A glutamine on one helix of the target, a DUF1795 domain-containing protein from Enterobacterales, makes hydrogen bonds to the backbone of a turn in the starting minibinder. Beyond it, the site runs past helical leucines and across a sheet that mixes nonpolar, polar and charged side chains.

The target sequence: MDKRMCRFSEGMITLPEGYSERTLNTFADPSGREPPITLSRDSLGNCNSLEEYIASQLGLLQQQTKGWRQAPCEEAELGEGLATGVMLSYDFLRPDNLRLFQKQALFTLDMEHLLIFSLSSPCEPTQADTQRFNAILQSFRIDI

The starting binder, 63 residues long: GYYPVFTSVKDKDGDTAFAELEIDKDGKIVFAYVYFNGKAYEVYAEKDALDSPFDVVNFAVSQ

That glutamine is the target's Gln64. The binder lays its first strand against the target's sheet, while its second and third strands reach the helix and the target's Arg94. Each round mutates the running best binder. All structures and binding effects here are computed, and it would take experiments to confirm them.

## Round 1: Shuffling aromatics

With T16Y, F18S, Y35L and P53F, the design ranks worse than the start. The binder gives up Phe18, which rests on the target's Gln57, Leu60 and Leu61, and Tyr35, which covers the target's Leu61, Gln64, Thr65 and Pro95. Losing those rings plausibly matters more than changing the peripheral positions 16 and 53, but the variant has no reliable pose to check.

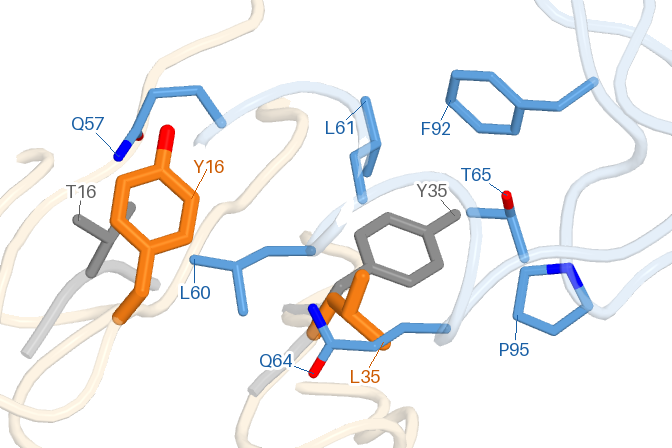
Y35L and T16Y are overlaid on the earlier pose, with old side chains in gray, new ones in orange and target residues, including Gln57, Leu61 and Gln64, in blue. The close-ups each come from a single predicted structure, whose polar contacts are dashed; the discussion ignores those that don't recur across predictions.

## Round 2: Across the binder's sheet

Predicted affinity falls with P4F, F6L, E20Q and Y33V. The binder's Pro4 originally meets the target's Leu100 and Ser120, and its Glu20 forms a salt bridge with the target's Arg94, which neutral glutamine cannot do. The model cannot place this variant with confidence, and no single mutation can be blamed.

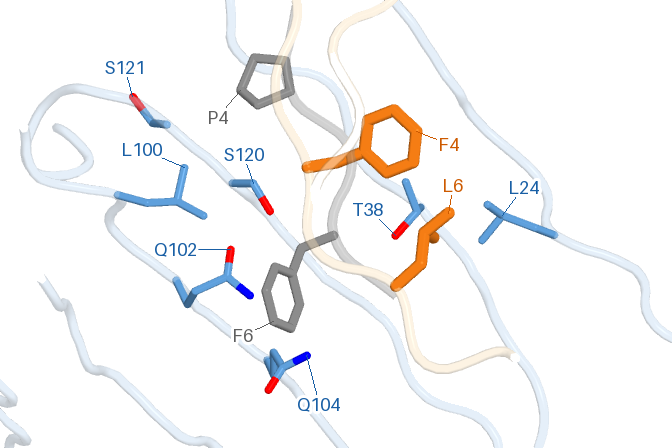
F6L and P4F are overlaid on the earlier pose near target Leu100, Gln102 and Ser120.

## Round 3: Proline at position 6

F6P alone is disfavored by the calculation. The binder's Phe6 sits against the target's Leu61 and Gln102. Proline has less reach and no backbone NH, so it may spoil both packing and strand hydrogen bonding, though the new pose is uncertain.

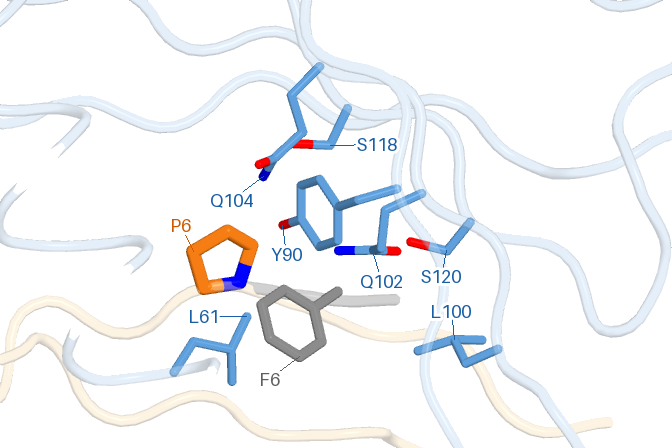
F6P is overlaid on the earlier pose beside target Leu61, Gln102 and Ser120.

## Round 4: The first two strands

The combination P4I, F6L, T16N and E20K is inferior by the score. Lysine puts a positive charge where the binder's Glu20 pairs with the target's Arg94. Repulsion is a reasonable suspect, but with four mutations and no dependable pose it remains a guess.

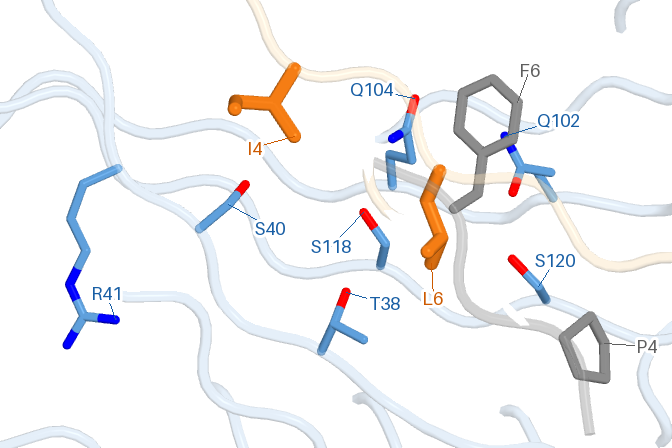
F6L and P4I appear with target Thr38, Gln102 and Ser120.

## Round 5: Phenylalanine at position 7

T7F ranks about the same, so the starting design stays. Either side chain touches the target's Leu24, and the ring brings no new partner. Elsewhere, the binder's Tyr3 gains the target's Arg33 and Glu34, while the binder's Tyr33 loses the target's Arg94.

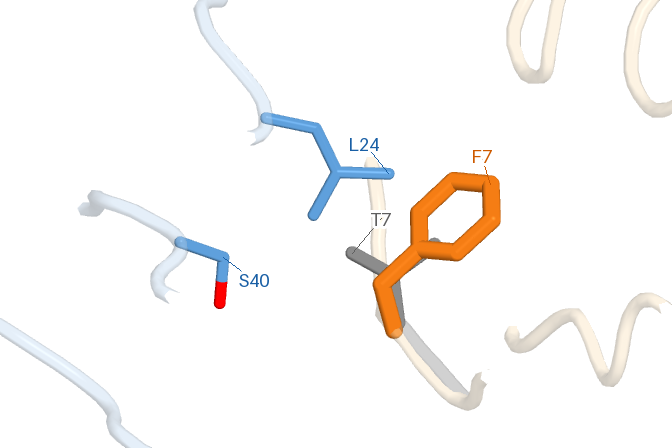
T7F is shown beside target Leu24 and Ser40.

## Round 6: Lysine to arginine

Predicted affinity rises with K10R, which joins the running best. Both residues form a salt bridge with the target's Asp42, but arginine's flat, forked tip may match the carboxylate better. The binder's Phe54 also comes to rest on the target's Arg22.

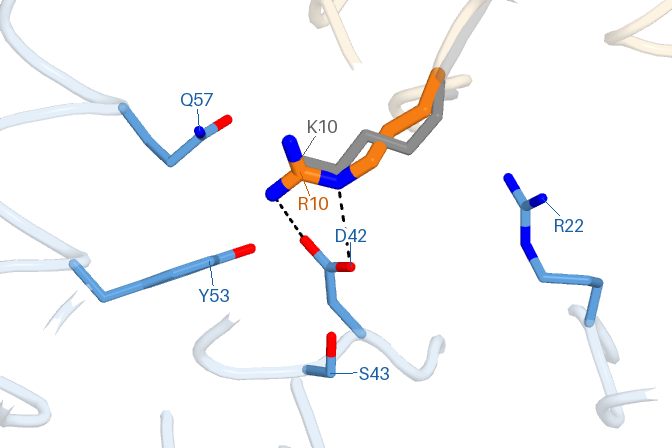
K10R is shown with target Arg22, Asp42 and Tyr53.

## Round 7: Leucine at position 7

T7L ranks worse and is dropped. Leucine keeps threonine's contact with the target's Leu24, and the binder's Phe6 even gains the target's Phe92. The contacts do not explain the decline.

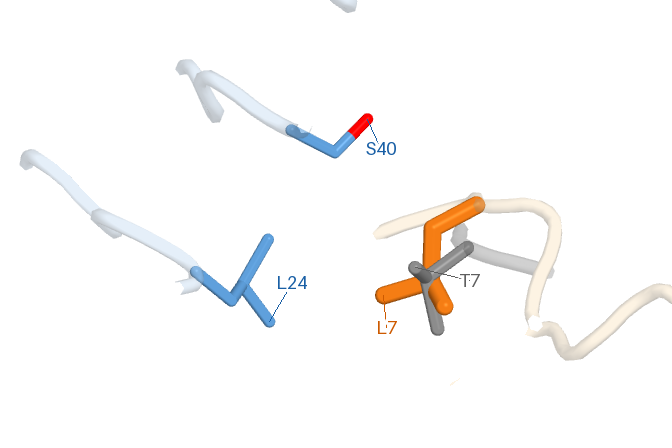
T7L appears next to target Leu24 and Ser40.

## Round 8: Positions 5 and 16

V5N with T16G is far less likely to bind, by the model. In the running best, Val5 lies on the target's Pro36 and Thr38, and binder Thr16 hydrogen bonds to the target's Gln57. Valine and threonine both suit strands, so asparagine and glycine may cost sheet stability as well as contacts. No trustworthy pose emerges.

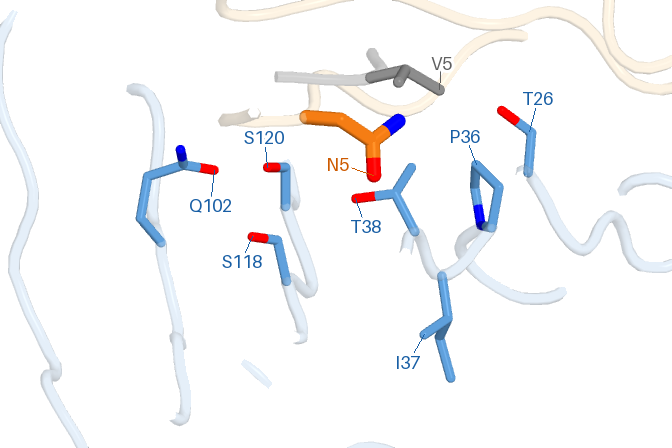
V5N is shown among target Thr26, Pro36 and Thr38.

## Round 9: Tyrosine at position 6

F6Y is inferior by the score. It adds only a hydroxyl to the ring that meets the target's Leu61 and Gln102, yet the binder's placement becomes uncertain. The pocket may lack the room or a hydrogen bond partner for that polar tip.

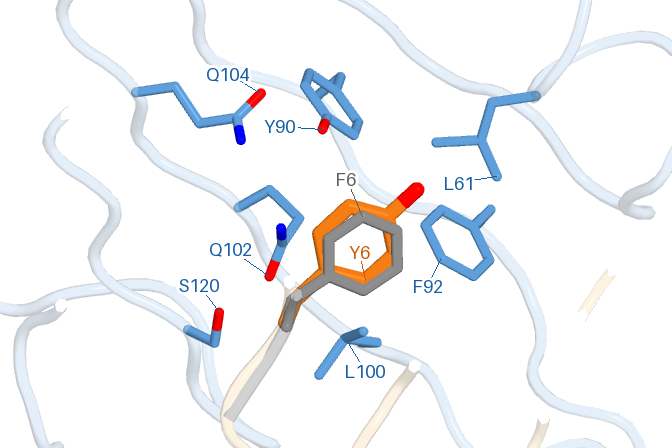
F6Y appears among target Leu61, Tyr90, Phe92 and Gln102.

## Round 10: Changing charges

Predicted affinity falls sharply with F6R and E22Q. The first brings a charge to the pocket by the target's Leu61, and the second removes a charge paired with the target's Arg94. Either could hurt, and the model finds no convincing complex.

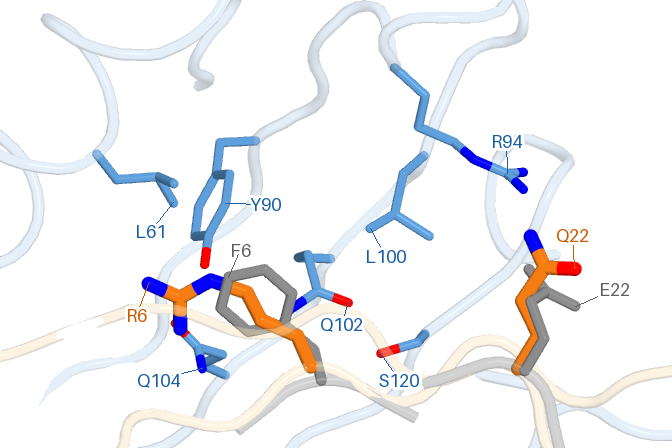
F6R and E22Q are shown with target Leu61, Arg94 and Gln102.

## Round 11: Asparagine at position 18

F18N on its own ranks far worse. The binder's Phe18 spans Gln57, Leu60 and Leu61 on the target's helix. A short polar amide is probably a poor cover for those leucines, and the variant has no settled pose.

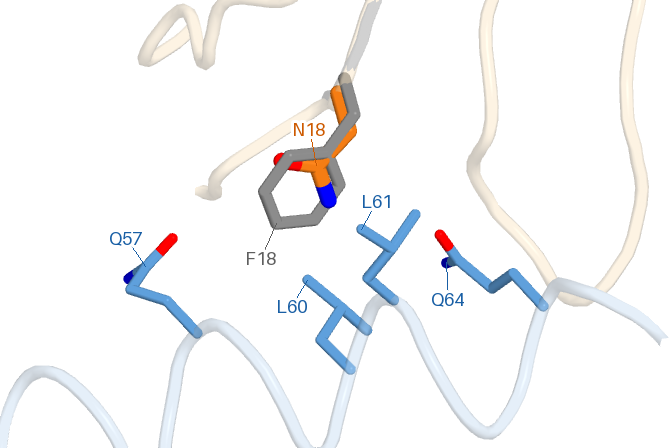
F18N faces target Gln57, Leu60, Leu61 and Gln64.

## Round 12: Positions 4 and 18

P4S with F18Q is strongly disfavored by the calculation. The ring over the target's leucines again gives way to an amide, and the binder also loses the proline nestled against the target's Leu100, Ser120, Ser121 and Pro122. The pose is unresolved, but round 11 suggests that losing the ring could be enough.

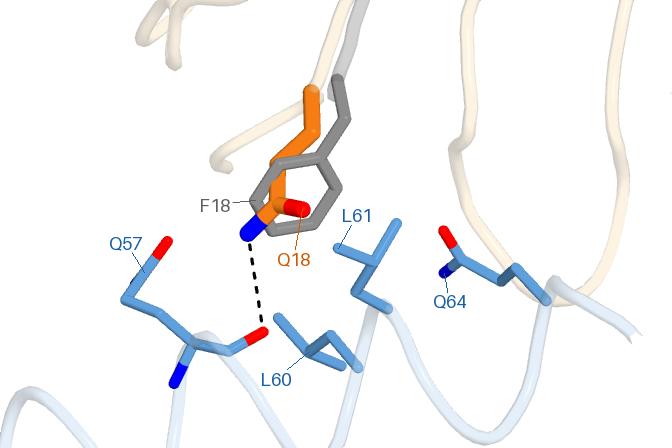
F18Q is shown opposite target Gln57, Leu60 and Leu61.

## Round 13: Positions 40 and 54

A40V with F54E is superior by the score, and both are carried forward. On the binder's helix, Glu54 forms a salt bridge with the target's Arg22, where phenylalanine only leaned against it. Binder Val40 merely grazes the target's Gln64 and Pro95. The charge pair is the likelier cause, though it is not tested alone.

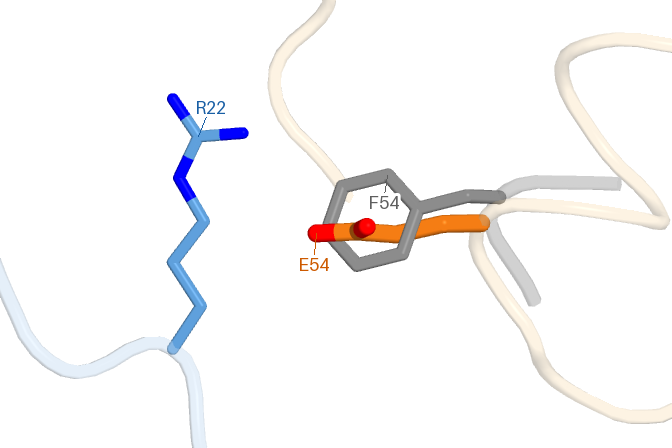
F54E is shown with target Arg22.

## Round 14: Strands and a loop

Together, Y3S, T7L, E20L and A49G rank better and become the running best. Binder Ser3 keeps only the target's Pro36 from tyrosine's broad footprint. Binder Leu20 gives up the salt bridge but still lies against the target's Arg94 and Leu100, where a nonpolar side chain may fit well. Position 49 makes no lasting contact.

Binder Leu7, still on the target's Leu24, comes along despite losing in round 7. A successful set does not vouch for each of its members.

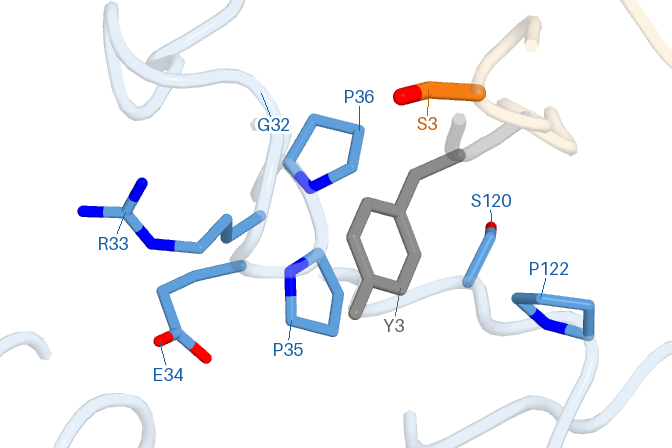
Y3S appears beside target Glu34, Pro35, Pro36 and Pro122.

## Round 15: Loops and outlying positions

With G27L, N37D, Y44D and V61L, the design is more likely to bind, by the model, and all four are kept. Binder Leu27 reaches the target's Thr26 and Ala28, where glycine had no stable contact. Binder Asp37 retains the hydrogen bond to the target's Gln64, which uses the binder's backbone. Positions 44 and 61 stay off the interface. The added packing may explain the gain, but no variant isolates it.

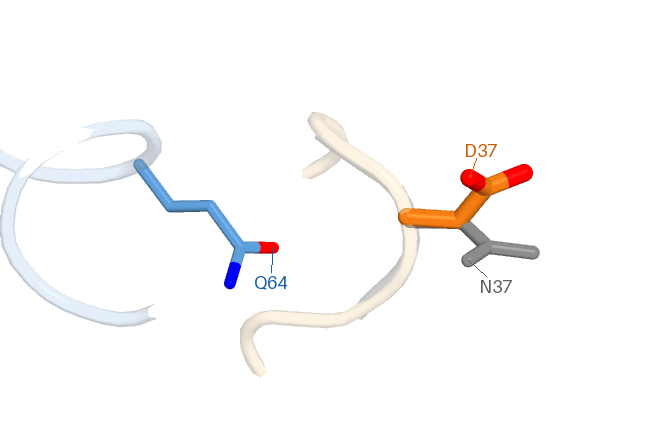
N37D is shown next to target Gln64.

## Round 16: Four scattered positions

F6R, L27M, K39A and E54D rank far worse. By now the binder's Phe6 is surrounded by the target's Leu61, Phe92, Leu100 and Gln102, a largely nonpolar setting that should suit arginine poorly. A shorter acid at 54 might also strain the bridge to the target's Arg22. The predicted complex is too uncertain to tell.

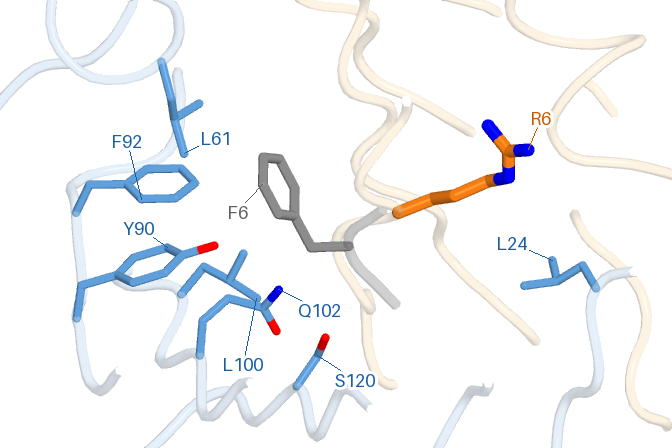
F6R is overlaid on the earlier pose among target Leu61, Phe92, Leu100 and Gln102.

## Round 17: Packing and salt bridges

Predicted affinity falls steeply with V5H, F6Y, R10H and E22Q. The set repeats the tyrosine disfavored in round 9, replaces the valine on the target's Pro36, and puts largely neutral residues opposite the target's Asp42 and Arg94. These costs may add up, and no clear binding mode remains.

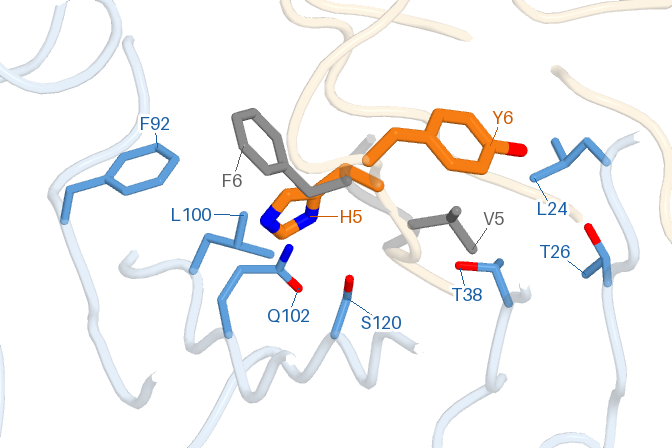
F6Y and V5H are overlaid on the earlier pose near target Thr38, Phe92 and Gln102.

## Round 18: Leucine at position 6

F6L is favored by the calculation and enters the running best. Leucine lets go of the target's Leu61 but still packs against its Phe92, Leu100 and Gln102, and the backbone hydrogen bonds to its Gln102 and Ser120 persist. Binder Leu7 gains the target's Thr38, so a smaller nonpolar side chain may let the strand settle better.

The same mutation belongs to the losing sets of rounds 2 and 4, where its companions or the earlier background may be responsible.

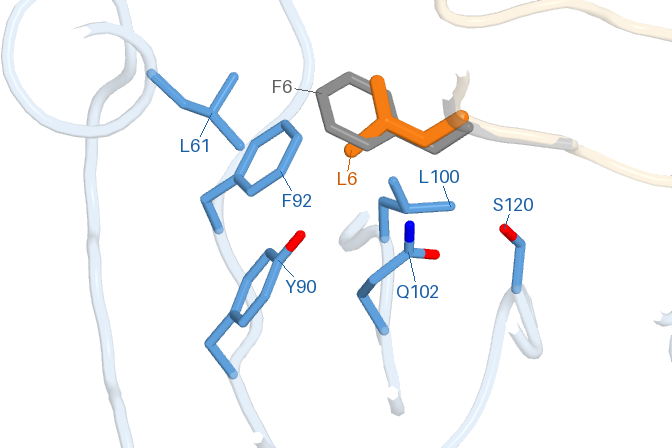
F6L is shown among target Leu61, Phe92, Leu100 and Gln102.

## Round 19: Leucine at position 18

F18L is far inferior by the score and is discarded. Leucine holds the target's Leu61 but loses its Leu60. Binder Thr16 also parts from the target's Gln57, and binder Leu6 loses its backbone bond to the target's Gln102, although binder Tyr35 gains the target's Pro95. Nonpolar character alone seems insufficient here, and the ring's breadth may support neighboring contacts.

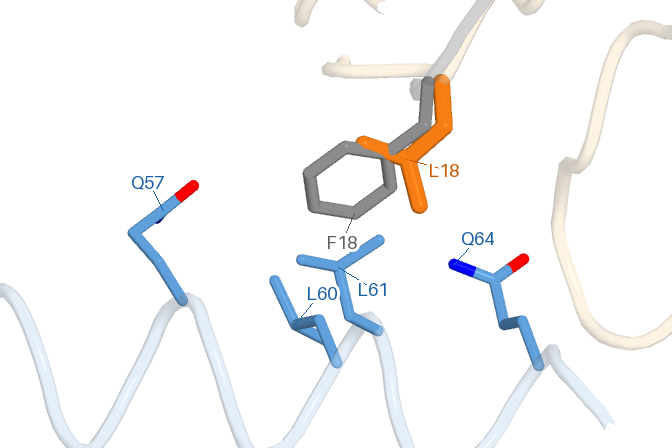
F18L faces target Gln57, Leu60, Leu61 and Gln64.

## The design and its lessons

The overall best comes from round 18 and ranks far better than the start, with a confidently predicted interface. It carries Y3S, F6L, T7L, K10R, E20L, G27L, N37D, A40V, Y44D, A49G, F54E and V61L.

Its sequence: GYSPVLLSVRDKDGDTAFALLEIDKDLKIVFAYVYFDGKVYEVDAEKDGLDSPEDVVNFALSQ

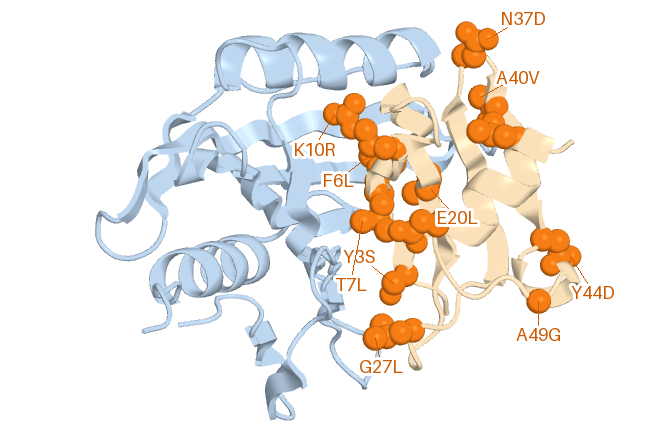
The final complex shows the target in pale blue and the binder in pale orange, with side chains that differ from the start as orange spheres.

The predictions favor a binder with two nonpolar anchors of different shapes. Position 18 does best with phenylalanine across the target's Leu60 and Leu61. Position 6 does best with leucine against the target's Phe92 and Leu100, its backbone free to hydrogen bond to the target's Gln102 and Ser120.

Around these anchors, the favored designs match the target's charges, with arginine at 10 for Asp42 and glutamate at 22 for Arg94. They also keep binder Val5, Thr16 and Tyr35, and the turn at 36 to 38 whose backbone engages the target's Gln64. Leucines at 20 and 27 and glutamate at 54 are supported only as parts of groups, and the bridge from 54 to the target's Arg22 is not among the final contacts.

The calculations argue against proline or tyrosine at 6, and probably arginine too. They also disfavor every replacement tried for the ring at 18, whether polar or nonpolar.